# Reading a minibinder's interface with a NimA-like flavoprotein

The starting design is a 67-residue minibinder with three helices, modelled against a NimA-like FMN-containing flavoprotein from Actinomycetes.

Target: MAADEPVAEVLESPTERDRPAPPGPADAEPAPWASALANLDQARTYWLATVRPSGRPHSVPVLAVVVDGAAHFCANESSRKARNLAADPHCVLTASGESLDMVVEGAAVPVTDPTAVRGVAAAYAATYGWAPEERGGALWADGAPTAGPPPYRVFRVEPTTVLGFPTDDSTVPTRWRF

Starting design: MSKKTPVEKFLEANPDLREAFLRAEQITEENEKGIDDLDKIDYPEEELAKARSIMMIYIQFVGNNKQ

The two are predicted to dock like this:
Amino acid sequence: MAADEPVAEVLESPTERDRPAPPGPADAEPAPWASALANLDQARTYWLATVRPSGRPHSVPVLAVVVDGAAHFCANESSRKARNLAADPHCVLTASGESLDMVVEGAAVPVTDPTAVRGVAAAYAATYGWAPEERGGALWADGAPTAGPPPYRVFRVEPTTVLGFPTDDSTVPTRWRF
Amino acid sequence: MSKKTPVEKFLEANPDLREAFLRAEQITEENEKGIDDLDKIDYPEEELAKARSIMMIYIQFVGNNKQ
């Protein structure tokens, strides 16, 4: 089937010998990736961690959208996060969801294809009511209060490992490997 | 079919923050890097702290009011 479906597994303490848990699903199943994607899309806040040339981490909030099964964000190329990513694309995107908190470890790669950038613009409009337009493979708008002046480079997060931590009883802690 | 921007929605919900928000927006626009490196522009630290705080309130509002 799809070659990009991750391998999901339940996160358990490897050294803990529990008494059998109270009855719930006798063999807990890992959360499906489709459910994780929906939760990522509906998250209230996103924080992006990048690596400075010195090795010191940098972390700031971003407004993200999920397009074609991947998280995207945008940033002015002069921003600290964009300059960090130009030197080292490794990043972590964390998301606070209603039922699942998520940690997306991977790499952020620039998106410059105009059709792809327009898809991201449409997602920003649909999700937040912010309607940038594509120009020259980047996003343009009159003001984005937290992002400085245009243009804004679109980045796609390509995951290697994703962790999900439930905030309710809907599922179990899960790791997805890509 | 009125389509309000996130800023318009925010200010309607928080009219008492209008002046503080517009000041924070001005500061972040003058810093060509947005919120990332506010500590690197020539403003009093108290103004930078207020700008960061207002922008965090705004970001949380936007995230809580997705369409």
């Amino acid at each position: 089937m799809a070659a990009d479906e991750p391998v999901a597994e339940v996160l358990e303490s490897p050294t803990e010998r529990d008494r059998p848990a109270p009855p719930g699903p006798a063999d807990a199943e890992p959360a499906p990736w489709a459910s994780a994607l929906a939760n990522l899309d509906q998250a209230r806040t996103y924080w992006l961690a990048t690596v400075r040339p010195s090795g010191r981490p940098h972390s700031v909030p971003v407004l993200a959208v999920v397009v074609d099964g991947a998280a995207h964000f945008c940033a002015n190329e002069s921003s600290r996060k964009a300059r960090n990513l130009a030197a080292d694309p490794h990043c972590v995107l964390t998301a606070s969801g209603e039922s699942l908190d998520m940690v997306v470890e991977g790499a952020a790669v620039p998106v410059t294809d105009p059709t792809a950038v327009r898809g991201v613009a449409a997602a920003y409009a649909a999700t937040y009511g912010w309607a940038p337009e594509e120009r020259g493979g980047a996003l343009w708008a009159d003001g984005a209060p937290t992002a400085g002046p245009p243009p804004y480079r679109v980045f796609r997060v390509e995951p290697t490992t994703v962790l999900g931590f439930p905030t309710d009883d809907s599922t179990v802690p899960t790791r997805w490997r890509f | 079919m009125s389509k309000k921007t996130p800023v318009e929605k925010f200010l309607e919900a928080n009219p008492d923050l209008r002046e503080a928000f517009l000041r924070a927006e001005q500061i972040t626009e003058e810093n060509e890097k947005g919120i990332d490196d506010l500590d690197k522009i020539d403003y009093p630290e108290e103004e930078l702290a207020k700008a960061r705080s207002i922008m965090m309130i705004y970001i949380q509002f936007v995230g809580n009011n997705k369409q």

The binder's third helix lies against target Trp47, Pro61, Leu63, Pro145 and Thr146. The loop before it brings acidic residues to target Arg80, Lys81 and Arg83, while the tail reaches target Tyr46, Thr127 and Tyr128.

All structures and outcomes here come from computational prediction, not measurement. Each round modifies the reference, the best design so far.

## Round 1: K40E + M55F + N64D

Binder Lys40 sits near the like-charged target Arg80, Met55 rests on target Pro145 and Thr146, and Asn64 grazes target Arg44. What follows from changing all three?

Prediction: The modelled interaction gets stronger, and this becomes the reference. Glu40 forms salt bridges with target Arg80 and Arg83, Phe55 keeps methionine's partners, and Asp64 remains marginal. Turning repulsion into attraction plausibly helps, though no substitution is isolated.

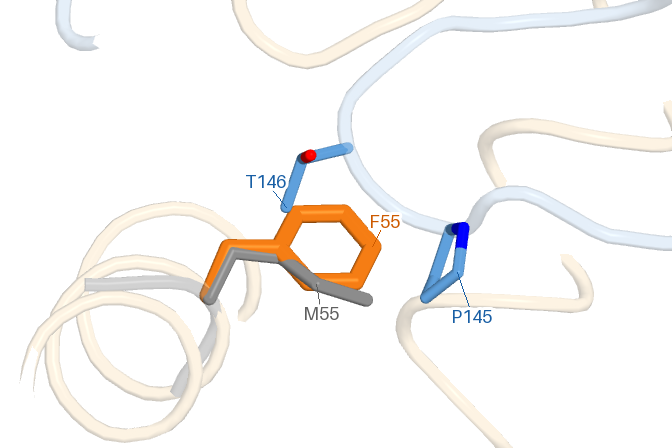
M55F beside target Pro145 and Thr146, with the old side chain gray, the new one orange and target residues blue. Dashes in these pictures mark polar contacts in a single prediction; the text goes by what most predictions agree on, which may be fewer bonds.

## Round 2: Y58V + G63W

Binder Tyr58 packs against target Pro145 and Thr146, while Gly63 only brushes target Arg44. How do a smaller residue at 58 and a larger one at 63 fare?

Prediction: The variant ranks far worse and is dropped. It has no reliable pose, so lost aromatic packing and crowding by tryptophan are only possible explanations.

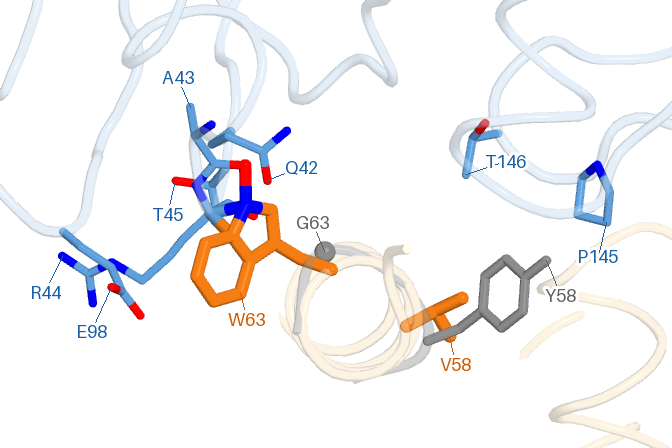
Y58V and G63W with target residues including Arg44, Pro145 and Thr146.

## Round 3: A51V + S53D

Binder Ala51 and Ser53, in the third helix, make no steady target contact. What do valine and aspartate do there?

Prediction: The predicted effect is positive, and both are kept. Neither new residue engages the target. Binder Asp36 gains contacts with target Ser79 and the Arg80 backbone, but the link to these substitutions is unclear.

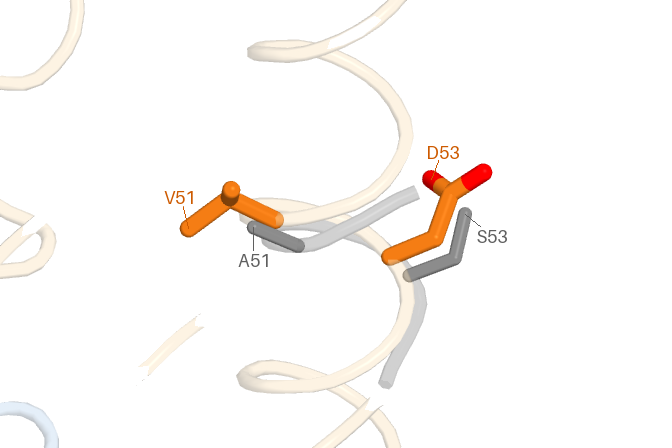
A51V and S53D, with no target residue near enough to draw.

## Round 4: I59K

Binder Ile59 packs against target Pro61 and Thr146. How does lysine fare in its place?

Prediction: Predicted affinity falls sharply, so isoleucine stays. The variant finds no dependable pose. Isoleucine probably fills a largely nonpolar site where burying a charge is costly.

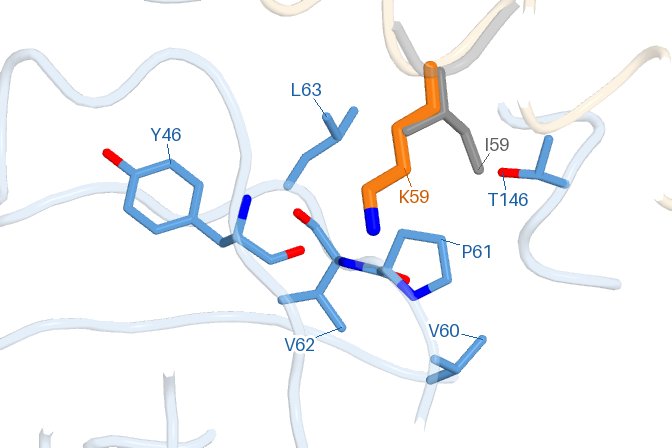
I59K overlaid on the reference pose, with target residues including Pro61 and Thr146.

## Round 5: V7I + M56R + V62I

Binder Val7 touches target Pro145, Met56 lies on target Trp47 and Pro61, and Val62 meets target Leu63 and Tyr128. What do two isoleucines and an arginine bring?

Prediction: The modelled interaction gets weaker, and the reference stands. Both isoleucines retain the old contacts, with Ile7 adding target Gly143, but Arg56 has no steady partner. Losing methionine's nonpolar packing is the likeliest cause.

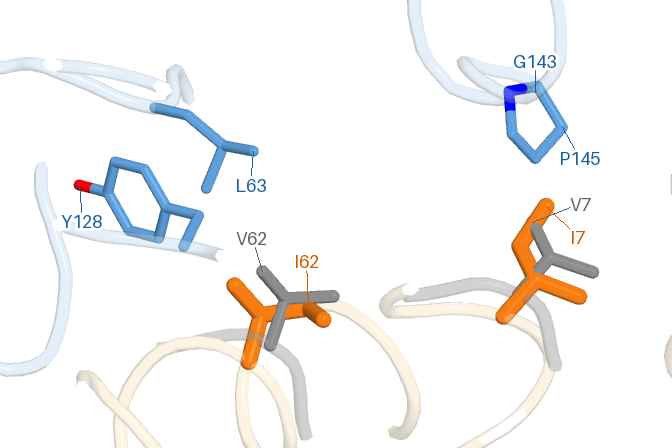
V7I and V62I with target Leu63, Tyr128, Gly143 and Pro145.

## Round 6: R18K

Binder Arg18, in the second helix, has no lasting target contact. Does exchanging one positive side chain for another matter?

Prediction: The design ranks better and becomes the reference. Lys18 has no steady partner either, so contacts do not explain the gain.

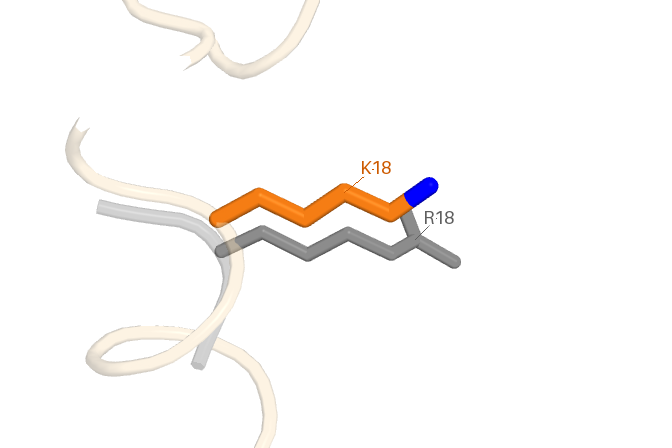
R18K, with no target residue close enough to show.

## Round 7: Y43I + V62I

Binder Tyr43 is a loop residue without steady target contact, and Val62 rests on target Leu63 and Tyr128. What happens with isoleucine at both?

Prediction: Predicted affinity is essentially unchanged, and neither is adopted. Ile43 stays off the target, Ile62 keeps valine's partners, and binder Gln67 adds packing on target Tyr128. The extra carbon at 62 seems tolerated.

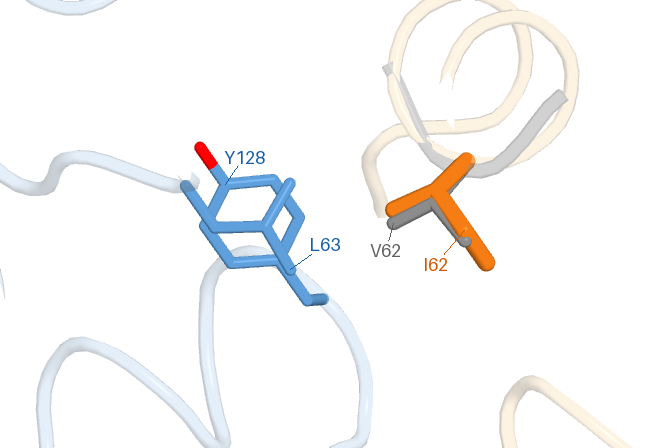
V62I beside target Leu63 and Tyr128.

## Round 8: L17K + D39P + V62I

Binder Leu17 and Asp39 lack steady target contacts, whereas Val62 touches target Leu63 and Tyr128. How does this combination rank?

Prediction: It ranks worse and is set aside. Lys17 and Pro39 remain unengaged. Ile62 loses target Tyr128, and binder Asp36 stops packing on target Arg80, although binder Asp64 gains a salt bridge with target Arg44. Since round 7 tolerates V62I, proline distorting the acidic loop is a reasonable suspect.

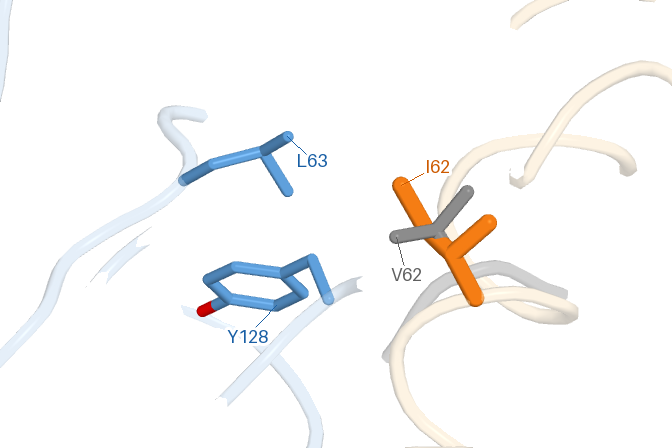
V62I with target Leu63 and Tyr128.

## Round 9: E32I + G34S + K66Q

Binder Glu32 touches target Pro149, and Gly34 skims target residues 146 to 148. Binder Lys66 hydrogen-bonds to target Tyr46 and the Asp41 and Ala43 backbones, and packs on Thr127 and Tyr128. What comes of replacing them?

Prediction: The predicted effect is strongly negative, leaving the reference in place. Ile32 keeps target Pro149, and Ser34 meets target Ala147. Gln66 retains its packing but loses the bonds to target Asp41 and Tyr46. Lysine's charged tip probably suits that cluster of oxygens better, though the loop substitutions may contribute.

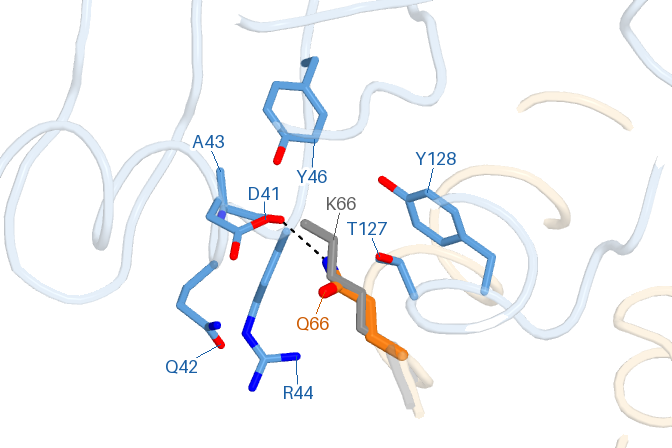
K66Q with target residues including Asp41, Ala43, Tyr46 and Tyr128.

## Round 10: Y43I

Binder Tyr43 has no steady partner on the target. What does isoleucine do on its own?

Prediction: The ranking holds about level, and tyrosine stays for now. Ile43 is equally unengaged. Read alongside round 7, this suggests that V62I is also roughly neutral.

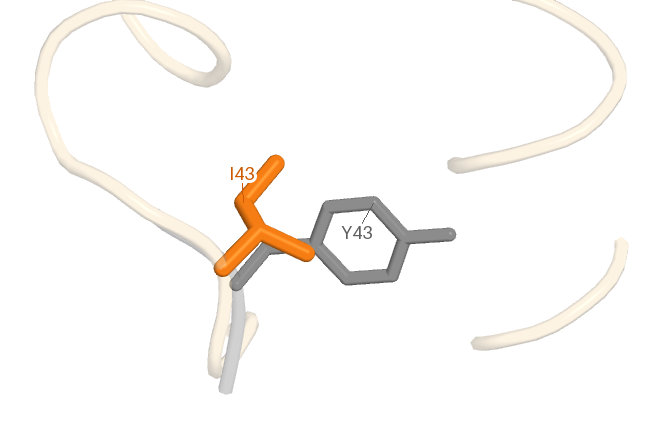
Y43I, with no target residue within drawing range.

## Round 11: D36A + D37L

Binder Asp36 forms a salt bridge with target Lys81, bonds to the Arg80 and Lys81 backbones, and packs against His58 and Val60. Binder Asp37 pairs with target Arg83 and bonds to the Arg80 backbone. What is the effect of nonpolar replacements?

Prediction: The modelled interaction gets much weaker, and both aspartates stay. No trustworthy pose emerges. The carboxylates likely anchor the loop to this basic patch, though their separate shares are unknown.

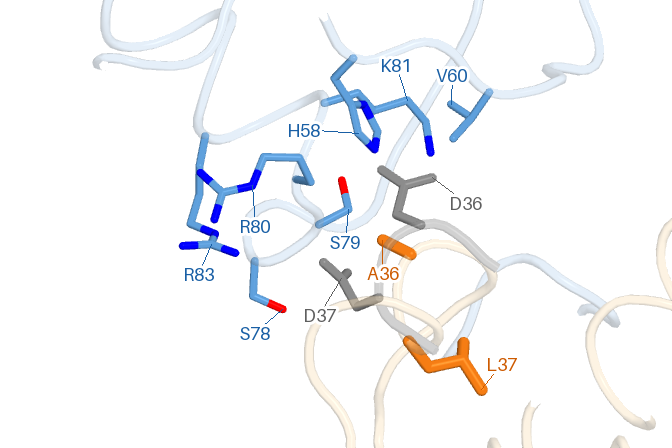
D36A and D37L with target residues including His58, Arg80, Lys81 and Arg83.

## Round 12: L17K + E29K + Y43I

Binder Leu17 and Glu29, in the second helix, and Tyr43 all lack steady target contacts. How do two lysines and an isoleucine fare?

Prediction: Predicted affinity rises, and all three enter the reference. None engages the target, but binder Asp64 forms a salt bridge with target Arg44. That bridge also appears in round 8, so it guarantees no gain. Y43I alone is neutral, which points tentatively to the lysines or the combination.

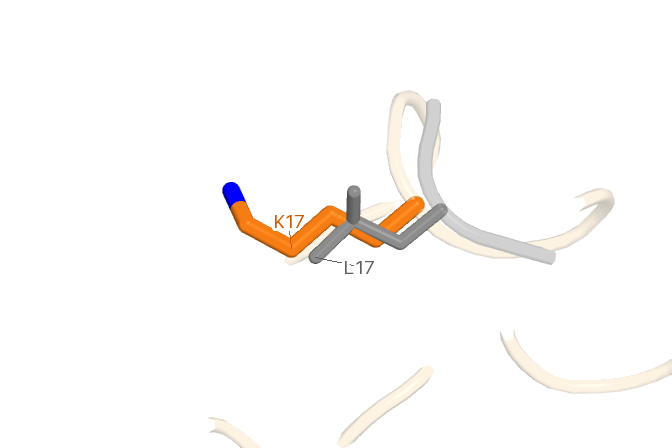
L17K, with no target residue near enough to include.

## Round 13: D37Q + I59Q + Q67R

Binder Asp37 pairs with target Arg83, Ile59 packs on target Pro61 and Thr146, and Gln67 contacts target Thr127, Tyr128 and Gly129. What do two glutamines and an arginine change?

Prediction: The design ranks much worse and is discarded. Gln37 trades the salt bridge for contacts with target Ser78 and Ser79. Gln59 hydrogen-bonds to target Thr146 but leaves Pro61, and Arg67 keeps only the backbone bond to target Thr127. Any of these could matter; the losses at 59 and 37 echo rounds 4 and 11.

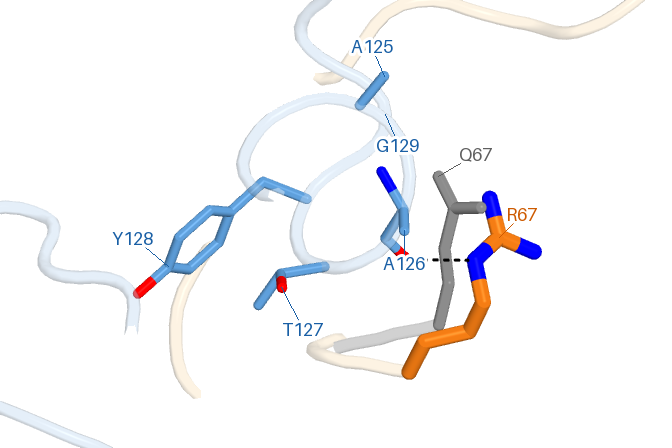
Q67R with target residues including Thr127, Tyr128 and Gly129.

## Round 14: E25Y + G34M + G63Q

Binder Glu25 touches target Pro145, Gly34 skims target residues 146 to 148, and Gly63 grazes target Arg44. What happens when all three grow?

Prediction: The predicted effect is negative, so the reference is retained. Tyr25 keeps target Pro145, Met34 reaches target Asn76, Ser78, Ser79, Ala147 and Gly148, and Gln63 meets target Arg44, Val62 and Leu63. However, binder Glu32 loses target Pro149, binder Tyr58 loses target Pro145, and the bridge to target Arg44 disappears. Added bulk may displace existing contacts.

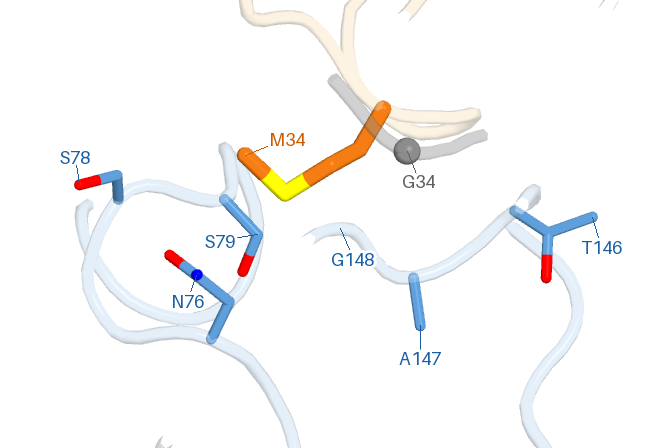
G34M with target residues including Asn76, Ser78, Ser79 and Ala147.

## Round 15: F55Y + D64E

Binder Phe55 rests on target Pro145 and Thr146, and Asp64 pairs with target Arg44. What do an added hydroxyl and a longer acid do?

Prediction: Predicted affinity barely moves, and neither is carried forward. Tyr55 keeps the packing and adds a hydrogen bond to the target Pro145 backbone, while Glu64 loses the salt bridge. These effects may cancel, or both may be small.

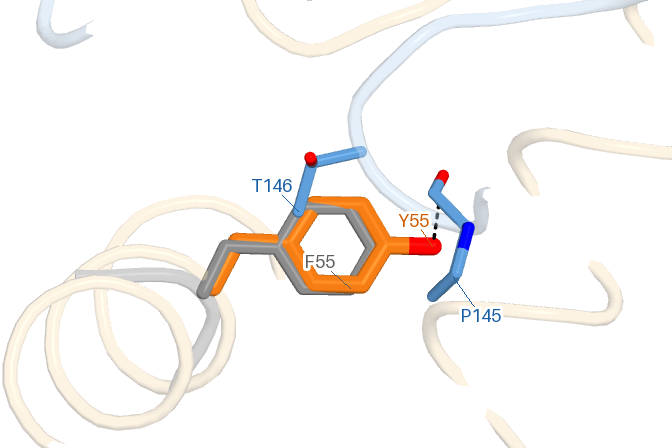
F55Y beside target Pro145 and Thr146.

## The resulting design

The best design comes from round 12 and carries L17K + R18K + E29K + K40E + Y43I + A51V + S53D + M55F + N64D. It ranks far better than the start, with a confidently predicted interface.

Final design: MSKKTPVEKFLEANPDKKEAFLRAEQITKENEKGIDDLDEIDIPEEELAKVRDIFMIYIQFVGDNKQ

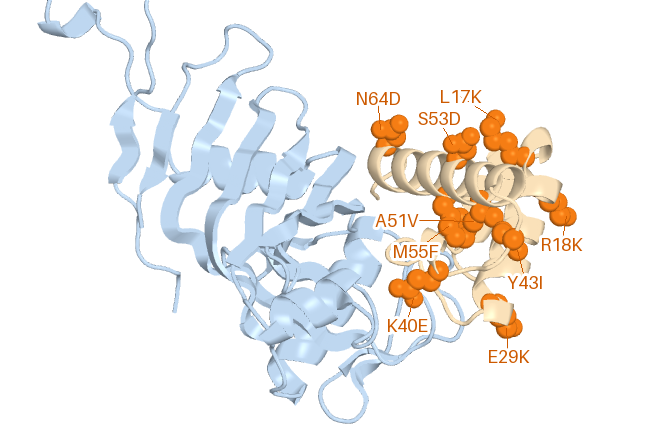
The whole final complex, with the target pale blue, the binder pale orange and side chains that differ from the start as orange spheres.

## What this target wants

The predictions favor acidic residues at binder positions 36, 37 and 40, facing target Arg80, Lys81 and Arg83. They also favor nonpolar packing along the binder's third helix: Phe55 and Tyr58 on target Pro145 and Thr146, Met56 on target Trp47 and Pro61, Ile59 on target Pro61 and Thr146, and valine or isoleucine at 62 against target Leu63 and Tyr128. In the tail, they favor binder Lys66 bonding to target Tyr46 and nearby backbone oxygens.

The clearest thing to avoid is lysine at binder position 59. With less certainty, since the substitutions come in groups, the predictions also argue against neutralizing the loop aspartates, making 56 or 59 polar, shrinking Tyr58, replacing Lys66 and enlarging Gly34 or Gly63. Positions away from the interface can improve the ranking too, for reasons the contacts leave open.